An antibody Fv against a helix-turn-helix domain

The target was a helix-turn-helix domain protein, possibly one domain of a longer chain: MIILAFPEKLKALRLKHKLTQEELGEKLCLSRTSISYYEQGKFEPDINTIIAISDLFKISIDELLK

Its site centred on a loop from Phe43 to Asp46 and the following helix, which carried Ile47, Asn48, Ile50 and Ile51. Leu30, Ser34 and Tyr38 formed one flank, and Ile61, Asp62 and Leu65 the other.

The starting antibody had these heavy and light variable domains: VH: QVQLVQSGAEVKKPGSSVKVSCKASGGTSEYSTISWVRQAPGQGLEWMGWILPRYGIANYAQKFQGRVIITADESSNTAYMELNSLKSEDTAVYYCAKDLLYYDSAAKRPLAVGLDIWGQGTMVTVSS VL: DIVLTQTPLSLPVSLGDQASISCRSSQSVLYNEGNTLLHWYLQKPGQSPKLLIYKVSNRFSGVPDRFSGSGSGTDFTLKISRVEAEDLGVYFCSQYAKQNSRTFGAGTKLELK

Folding the sequences together gives this model.
Amino acid sequence: MIILAFPEKLKALRLKHKLTQEELGEKLCLSRTSISYYEQGKFEPDINTIIAISDLFKISIDELLK
Amino acid sequence: QVQLVQSGAEVKKPGSSVKVSCKASGGTSEYSTISWVRQAPGQGLEWMGWILPRYGIANYAQKFQGRVIITADESSNTAYMELNSLKSEDTAVYYCAKDLLYYDSAAKRPLAVGLDIWGQGTMVTVSS
Amino acid sequence: DIVLTQTPLSLPVSLGDQASISCRSSQSVLYNEGNTLLHWYLQKPGQSPKLLIYKVSNRFSGVPDRFSGSGSGTDFTLKISRVEAEDLGVYFCSQYAKQNSRTFGAGTKLELK
């Protein structure tokens, strides 16, 4: 099942915190290209990425994925 | 103590589908994933994908995208792997396995690391 | 995908020998600082794989201290100080450092001479 909400939620969180894709990538140990692909829906996140984003932005997995 | 119990062996014809179940006994956490890994006779291990059962969210290895469907029924603590359009090269033992959650004290959050609990395996034989 | 290359593919031993198995990754398996996600499994004949070592050097619960893991960068080693009969089987290294990918080495069969 594709996580339809995740690309838009990730982008919204990044912009709300005034981060570039490169800056978010640094915080998550990901390349800028990977962040771009997540925000375009070309990549699906693994569990460690989901946990890391939830922790970074202090939101629940429910809020991030649903 | 979590245990994973899988459904029984299956013999299938090419072009058909198989659906293997994996029932977890004992509690699982919000972060617990179930992975599916297969092993052809005399061969190594090949990851197929994972599911986060609490949320019904699955992800697939690129090789299997479009042929595999991984689902879960939270009420019965059961995950399922369905592989479609079977070919003889899909003959393998199919395992479900759970990630070990390591608490990273520096980050103060869990991290999924290796697969610590494995099901007993389900032999799927595809022959004409 | 990160390719894991194990050497040797077959390792004949006598009971009581020291054994050493190498795993080399095609890319870094560093997830983040302090977390190199390189793991070792043992699969005994007719059984499911069992986790031995996670994060390079951490023994999983119940794994005897004769098993040790080491390595850094792209080169990793599993050592068994004194091989016992229950140690025979196939050893796999595995990584989960890259997004959407979990890969395994081809395996090293530890067997009696």
């Amino acid at each position: 099942m594709i996580i339809l909400a995740f690309p838009e939620k990730l982008k919204a969180l990044r912009l709300k915190h005034k981060l570039t894709q490169e800056e978010l990538g640094e915080k998550l140990c990901l390349s800028r290209t990977s962040i771009s692909y997540y925000e375009q829906g070309k990549f699906e996140p693994d569990i460690n990425t989901i946990i890391a984003i939830s922790d970074l932005f202090k939101i629940s997995i429910d809020e991030l994925l649903k | 103590q979590v245990q994973l119990v899988q459904s029984g062996a299956e013999v299938k014809k090419p072009g058909s589908s198989v659906k293997v179940s994996c029932k977890a006994s004992g509690g699982t956490s919000e972060y617990s994933t179930i992975s599916w890994v297969r092993q052809a006779p005399g061969q190594g291990l090949e990851w197929m994908g994972w599911i986060l059962p609490r949320y019904g969210i699955a992800n697939y290895a690129q090789k299997f995208q479009g042929r595999v469907i991984i689902t879960a029924d939270e009420s019965s603590n059961t995950a399922y792997m369905e592989l479609n359009s079977l070919k003889s090269e899909d003959t393998a033992v199919y395992y479900c396995a759970k990630d070990l959650l390591y608490y990273d004290s520096a980050a103060k959050r869990p991290l999924a690391v290796g697969l610590d609990i494995w099901g007993q395996g389900t032999m799927v034989t595809v022959s004409s | 995908d990160i390719v894991l290359t194990q050497t040797p593919l077959s390792l004949p031993v006598s009971l009581g020998d020291q054994a050493s198995i190498s795993c080399r990754s095609s890319q870094s398996v560093l997830y983040n600082e302090g977390n190199t996600l390189l793991h070792w499994y043992l699969q005994k004949p007719g059984q499911s794989p069992k986790l031995l070592i996670y994060k390079v050097s951490n023994r999983f619960s119940g794994v005897p201290d004769r098993f040790s893991g080491s390595g850094s960068g792209t080169d990793f080693t599993l050592k068994i100080s004194r091989v016992e009969a229950e140690d025979l089987g196939v050893y796999f290294c595995s990584q989960y450092a890259k997004q959407n990918s979990r890969t395994f080495g081809a395996g090293t069969k530890l067997e009696l001479k």

Numbering runs sequentially along each chain. Antibody residues are marked heavy or light, and unmarked residues are the target's. All structures and binding effects here were inferred by computation, not measured.

The first step changed heavy Ile57 to Tyr, heavy Leu101 to Trp and light Asn32 to Ser. Together, they were predicted to favor binding, and the variant became the working design. Heavy Ile57 had rested against Ile3 and Leu65, whereas the tyrosine met Ile50 and Leu65 and hydrogen-bonded to Glu44. The tryptophan reached Ile47 and Ile51, where leucine had made no lasting contact, and light Ser32 stayed against Cys29. Heavy Asn59 also gained a hydrogen bond to the Pro45 backbone. The larger aromatic side chains plausibly covered the hydrophobic surface better.

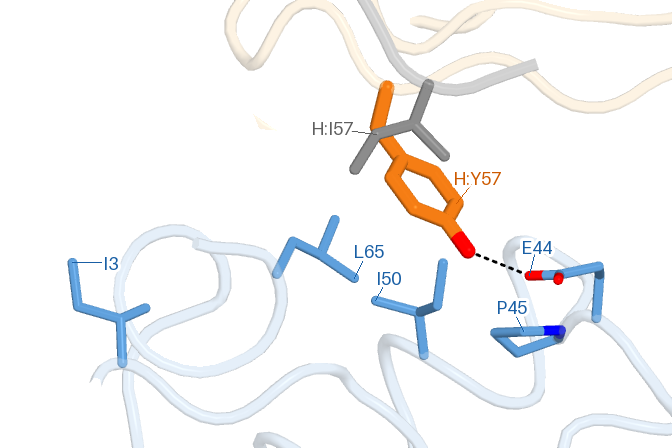
Heavy Ile57 to Tyr, with the old side chain gray, the new one orange, and target residues including Glu44, Ile50 and Leu65 blue. Dashes in these pictures mark polar contacts in a single prediction; a bond that most other predictions lack is treated as absent in the text.

With heavy Tyr55 to Lys, light Ser32 to Asp and light Tyr96 to Arg, the antibody was predicted to associate far less readily than the working design. Charges replaced neutral side chains that had touched Ile61 and Asp62, Cys29, and Asp46, respectively. The variant could not be placed reliably, so its contacts were unknown.

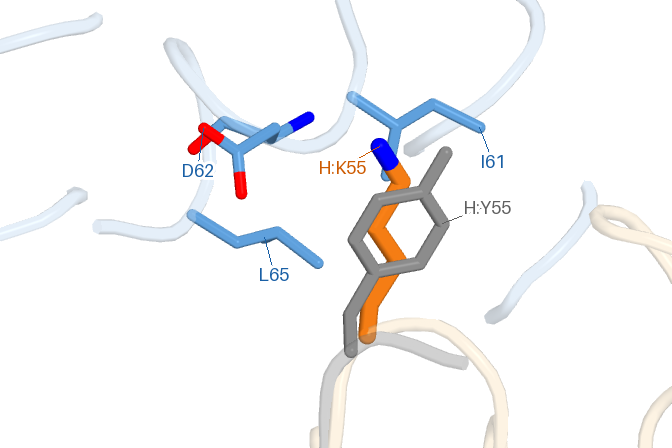
Heavy Tyr55 to Lys, overlaid on the earlier pose beside Ile61, Asp62 and Leu65.

The thing to know about light Tyr96 to Ser, tried alone, was that it greatly weakened the modelled interaction. The ring had lain against Asp46, and no dependable binding arrangement emerged without it. Serine's hydroxyl, on a much shorter side chain, was apparently no substitute.

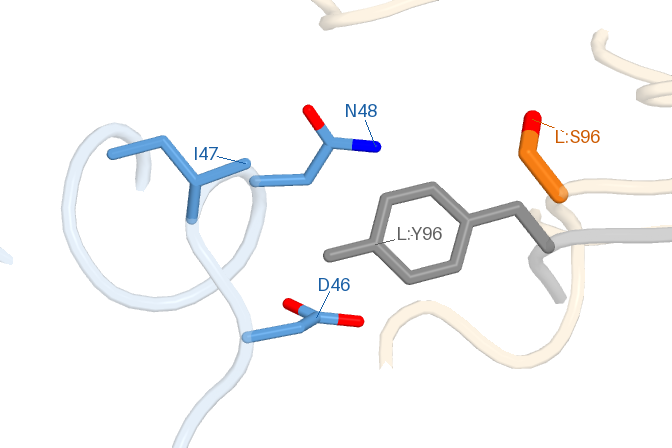
Light Tyr96 to Ser, with Asp46, Ile47 and Asn48.

Next came heavy Trp101 to Leu, heavy Ala112 to Ile and light Gln99 to Asn. Judged against the working design, the predicted hold was looser. The isoleucine took over the tryptophan's contacts with Ile47 and Ile51, but the shorter light Asn99 lost Tyr38 and Phe43, and heavy Arg109 lost its salt bridge to Asp55.

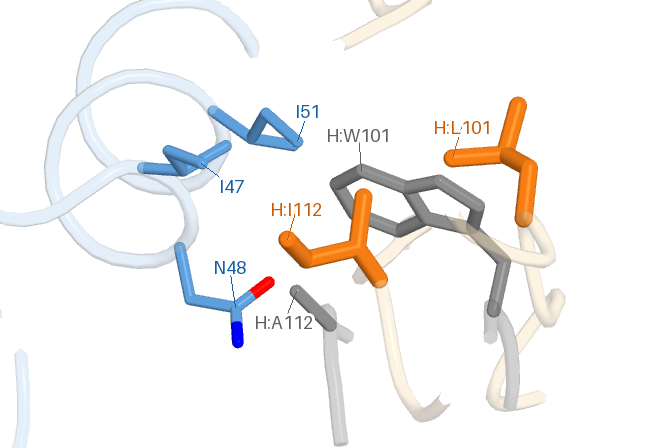
Heavy Ala112 to Ile and heavy Trp101 to Leu, with Ile47, Asn48 and Ile51.

According to the prediction, the light Glu33 to Pro variant bound better, and it became the working design. Glutamate had made no steady contact and proline only grazed Cys29, so contacts explained little. Stiffening the loop or removing a charge may have helped.

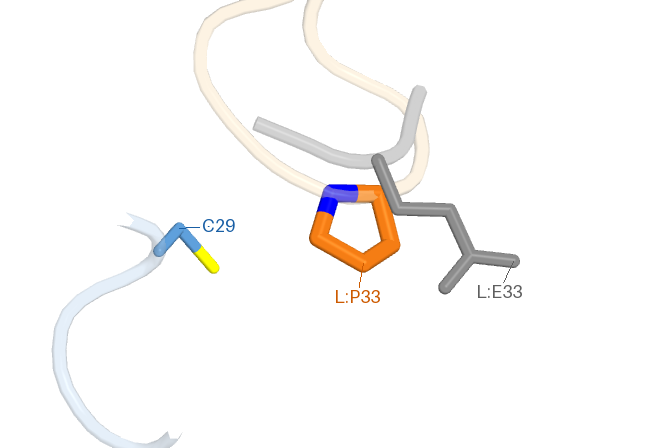
Light Glu33 to Pro, with Cys29.

For heavy Asn59 to Val with light Gln99 to Ile, the computed verdict was weaker binding. Valine still touched Glu44 but lacked the amide to bond with the Pro45 backbone. Isoleucine gave up glutamine's contacts with Tyr38 and Phe43, so hydrophobicity alone did not seem to secure that patch.

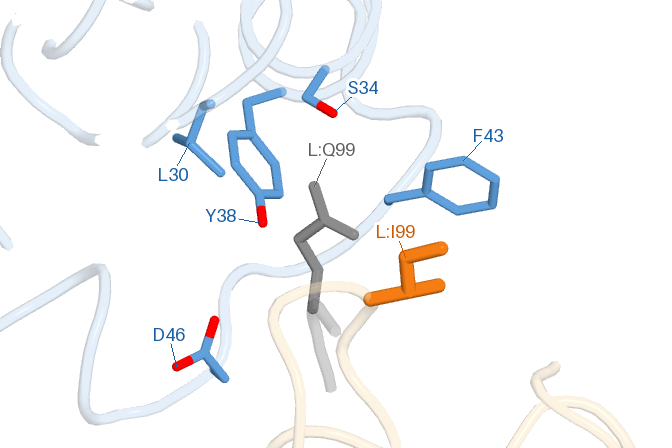
Light Gln99 to Ile, with Leu30, Ser34, Tyr38 and Phe43.

Taken together, light Tyr31 to Gly, light Tyr96 to Asp and light Asn100 to Tyr were predicted to disfavor binding strongly. No trustworthy pose was found. Glycine removed a ring that had engaged Asn48, and the aspartate may have repelled Asp46.

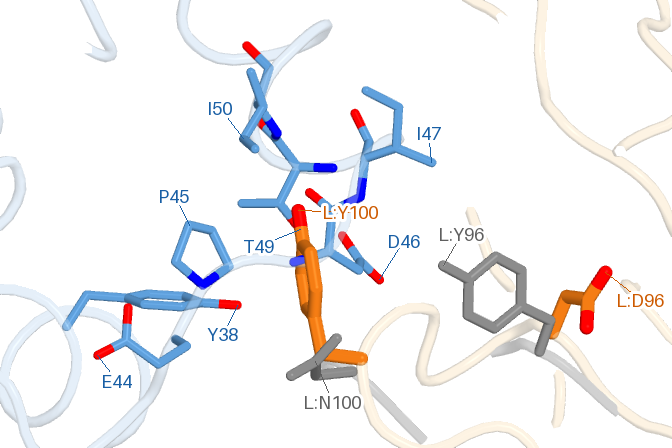
Light Asn100 to Tyr and light Tyr96 to Asp, overlaid on the earlier pose near Glu44, Pro45 and Asp46.

A variant carrying heavy Trp50 to Val and heavy Tyr55 to Val was expected to associate less readily. The tryptophan had spanned Asp46, Ile47 and Ile50, while its replacement reached only Ile47. Heavy Val55 kept Ile61 and Asp62 and added Leu65, so lost coverage at the centre seemed the likelier cause.

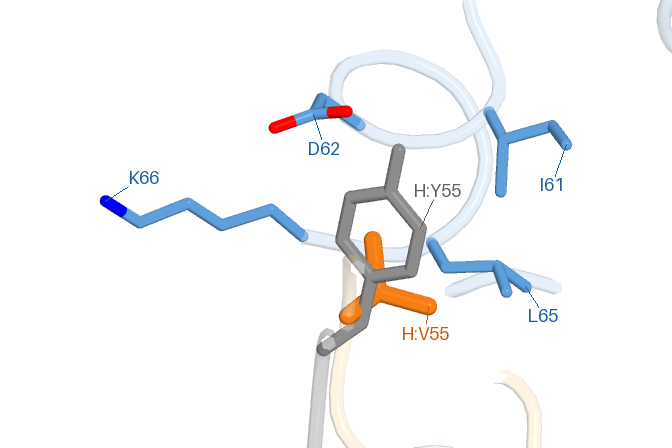
Heavy Tyr55 to Val, with Ile61, Asp62 and Leu65.

Pairing heavy Thr33 to Val with light Ser32 to Asn weakened the modelled interaction. The two positions still touched Ile47 and Cys29, respectively, leaving the decline unexplained.

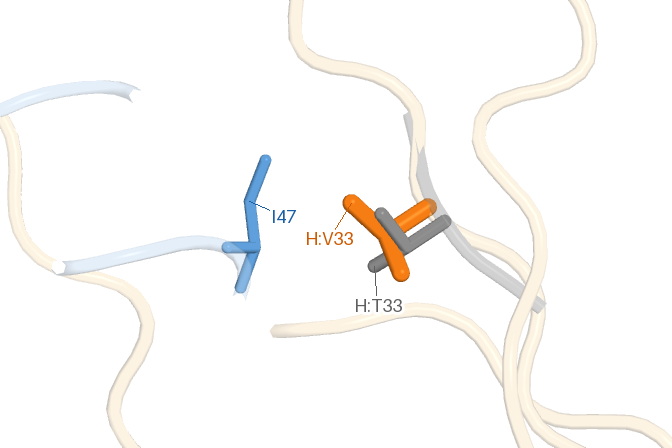
Heavy Thr33 to Val, with Ile47.

The next step combined heavy Pro53 to Leu, heavy Tyr102 to Asp and light Ala97 to Ser. The predicted hold was firmer, and all three were kept. Neither heavy position contacted the target steadily before or after, and the serine only brushed Asp46. However, light Tyr31 and light Tyr96 both gained hydrogen bonds to Asp46, although the former lost one to the Asn48 backbone. The benefit was probably indirect, perhaps through loops that presented these hydroxyls better to the carboxylate.

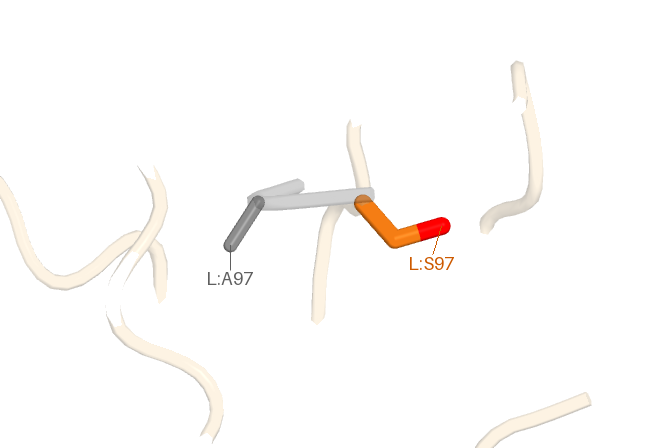
Light Ala97 to Ser, with no target residue near enough to draw.

With light Gln99 to Phe and light Ser101 to Pro, the antibody bound better according to the prediction, and both substitutions joined the working design. Glutamine had by then touched only Phe43, whereas phenylalanine nestled among Leu30, Ser34, Tyr38 and Phe43. A flat ring plausibly suited this partly aromatic patch. The proline, like the serine before it, made no steady contact, but it may have shaped the loop.

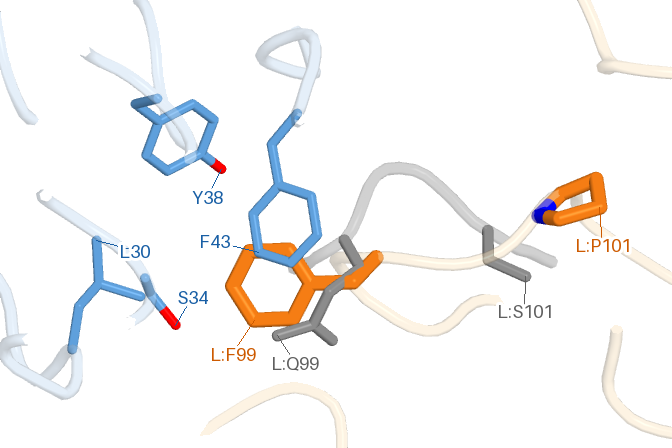
Light Gln99 to Phe and light Ser101 to Pro, with Leu30, Ser34, Tyr38 and Phe43.

For heavy Tyr55 to Arg, computed binding was about unchanged, and the tyrosine stayed. Arginine kept Asp62 and traded Ile61 for Leu65 and Lys66, suggesting some tolerance at this edge.

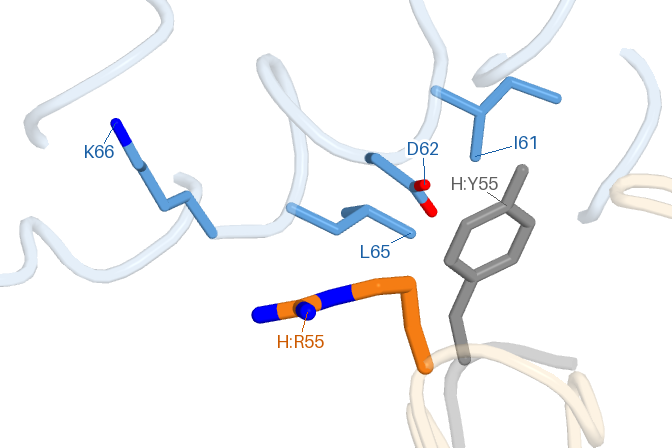
Heavy Tyr55 to Arg, with Ile61, Asp62, Leu65 and Lys66.

As a group, heavy Tyr57 to Leu, light Tyr31 to His and light Tyr96 to Leu were predicted to disfavor binding sharply. The tyrosines' hydrogen bonds to Glu44, Asp46 and Asn48 disappeared. Heavy Leu57 lay against Ile3 and Leu65, while the histidine rested on Asn48 and light Leu96 scarcely reached it.

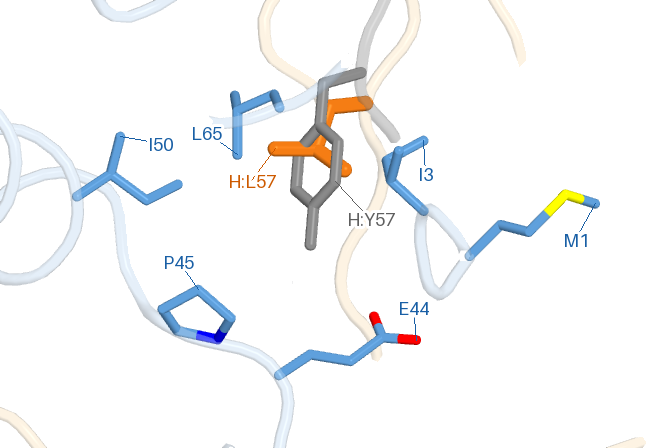
Heavy Tyr57 to Leu, with Ile3, Glu44, Ile50 and Leu65.

Returning only heavy Tyr57 to Ile gave a variant expected to associate far less readily. Isoleucine touched Ile2, Ile3 and Leu65 but abandoned Glu44, Pro45 and Ile50, and light Tyr96 lost its bond to Asp46. This isolated the value of heavy Tyr57, which probably lay in combining a ring with a hydrogen-bonding tip.

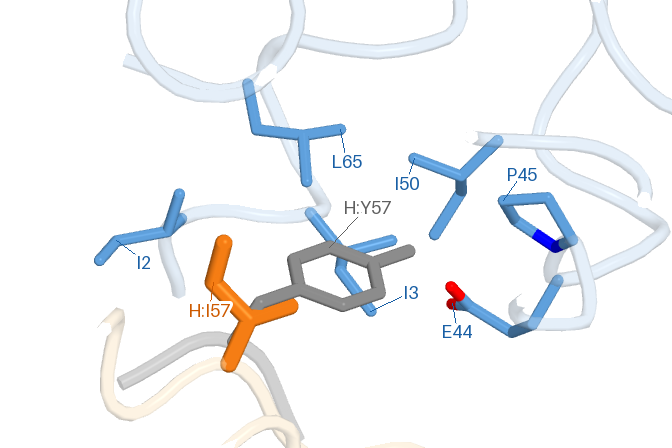
Heavy Tyr57 to Ile, with Ile3, Glu44, Pro45, Ile50 and Leu65.

The effect of heavy Asn59 to Met with heavy Arg109 to Trp was to weaken the modelled interaction. Tryptophan kept Ala52 and added Leu28, but methionine lost the Pro45 backbone bond, and heavy Tyr57 lost its bond to Glu44. The added nonpolar contact apparently did not compensate.

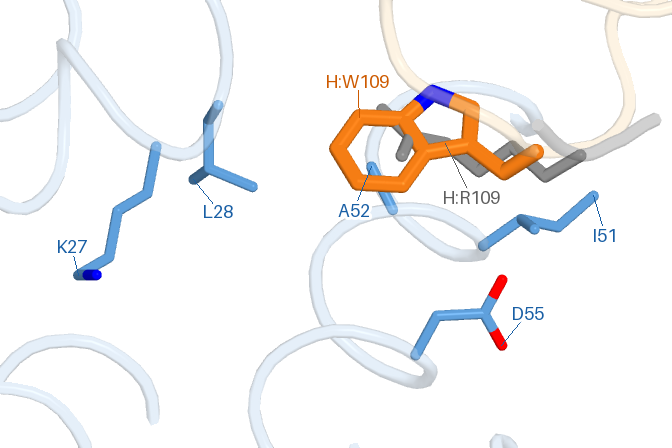
Heavy Arg109 to Trp, with Leu28, Ala52 and Asp55.

After heavy Leu52 to Gly, heavy Gly56 to Arg and heavy Tyr57 to Arg, the predicted hold was far looser than the working design's. Heavy Arg57 formed a salt bridge with Glu44 and a backbone bond with Leu65, but left Pro45 and Ile50. Heavy Gly52 lost Ile47, and heavy Arg56 only skimmed Leu65. The new polar contacts seemed a poor exchange for hydrophobic packing.

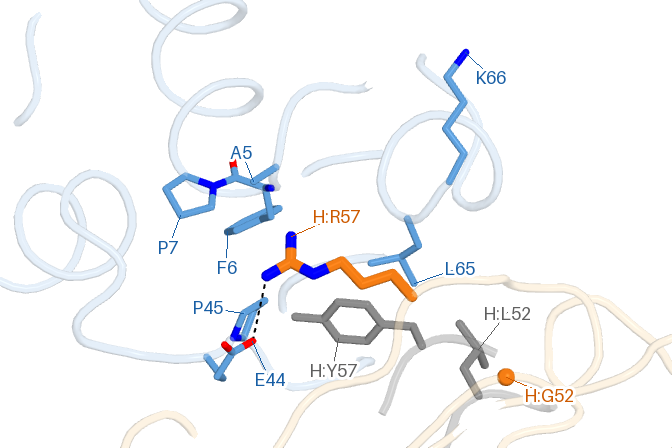
Heavy Tyr57 to Arg and heavy Leu52 to Gly, with Phe6, Glu44, Pro45 and Leu65.

According to the prediction, the light Tyr96 to Phe variant bound far worse. Phenylalanine lacks only the hydroxyl, which made this a clean comparison. The ring still met Asp46 but could not hydrogen-bond to it, and the bonds from light Tyr31 to Asp46 and heavy Tyr57 to Glu44 also vanished. The hydroxyl therefore appeared to support a wider network.

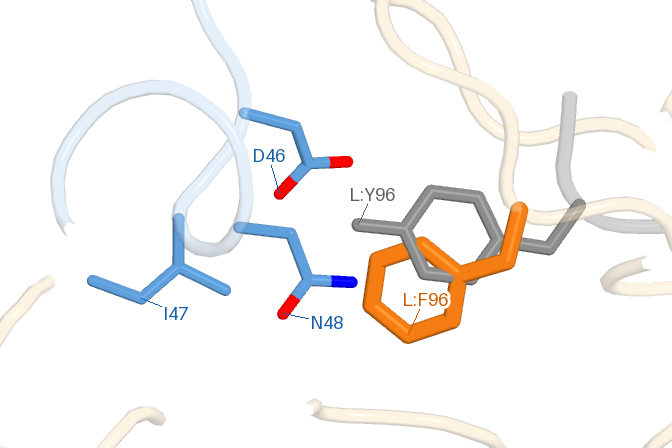
Light Tyr96 to Phe, with Asp46, Ile47 and Asn48.

For heavy Tyr31 to Ala, heavy Asn59 to Val and heavy Trp101 to Leu, the computed verdict was weaker binding. The two rings had between them covered Ile47, Ile51 and Ile61, which their smaller replacements hardly reached. Valine again forfeited the Pro45 backbone bond, and these costs could not be separated.

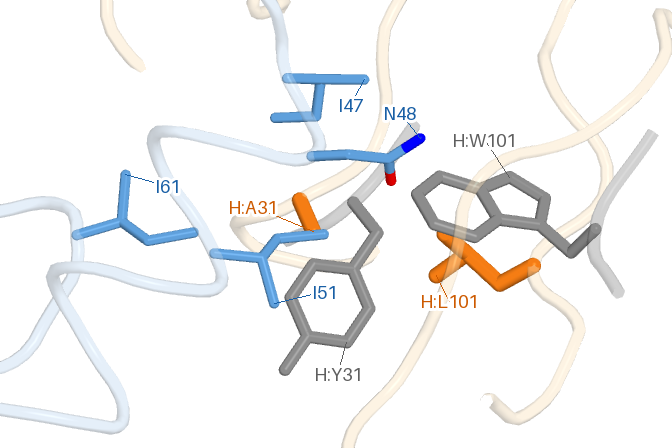
Heavy Tyr31 to Ala and heavy Trp101 to Leu, with Ile47, Ile51 and Ile61.

The best design was thus the working design completed by light Phe99 and light Pro101, and it was predicted to bind far better than the start, with a confidently modelled interface. It also carried Leu53, Tyr57, Trp101 and Asp102 in the heavy chain, and Ser32, Pro33 and Ser97 in the light chain: VH: QVQLVQSGAEVKKPGSSVKVSCKASGGTSEYSTISWVRQAPGQGLEWMGWILLRYGYANYAQKFQGRVIITADESSNTAYMELNSLKSEDTAVYYCAKDLWDYDSAAKRPLAVGLDIWGQGTMVTVSS VL: DIVLTQTPLSLPVSLGDQASISCRSSQSVLYSPGNTLLHWYLQKPGQSPKLLIYKVSNRFSGVPDRFSGSGSGTDFTLKISRVEAEDLGVYFCSQYSKFNPRTFGAGTKLELK

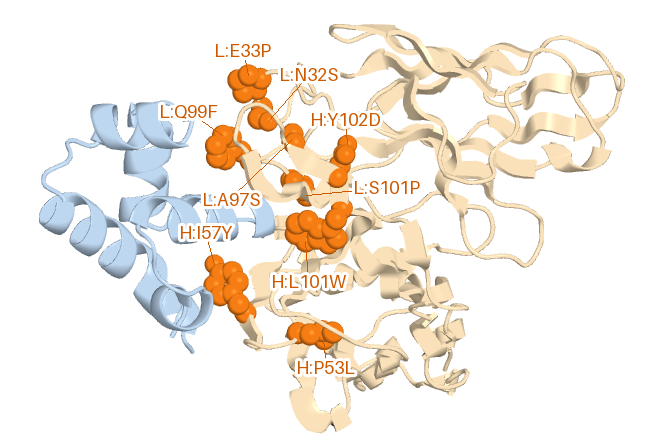
The final complex, with the target pale blue, the antibody pale orange and side chains changed from the start as orange spheres.

The predictions most clearly favored tyrosines facing the target's acidic loop, with light Tyr96 bonding to Asp46 and heavy Tyr57 bonding to Glu44 while covering Pro45, Ile50 and Leu65. Grouped substitutions gave less direct support for hydrogen bonds from light Tyr31 to Asp46 and Asn48, and from heavy Asn59 to the Pro45 backbone. They likewise favored large aromatics at heavy positions 31, 50 and 101 over the target's isoleucines, and phenylalanine at light 99 beside Tyr38 and Phe43. Heavy position 55 tolerated arginine. The changes to avoid, by these predictions, were shrinking the central rings and stripping away the hydrogen-bonding groups that faced the loop, even a single hydroxyl.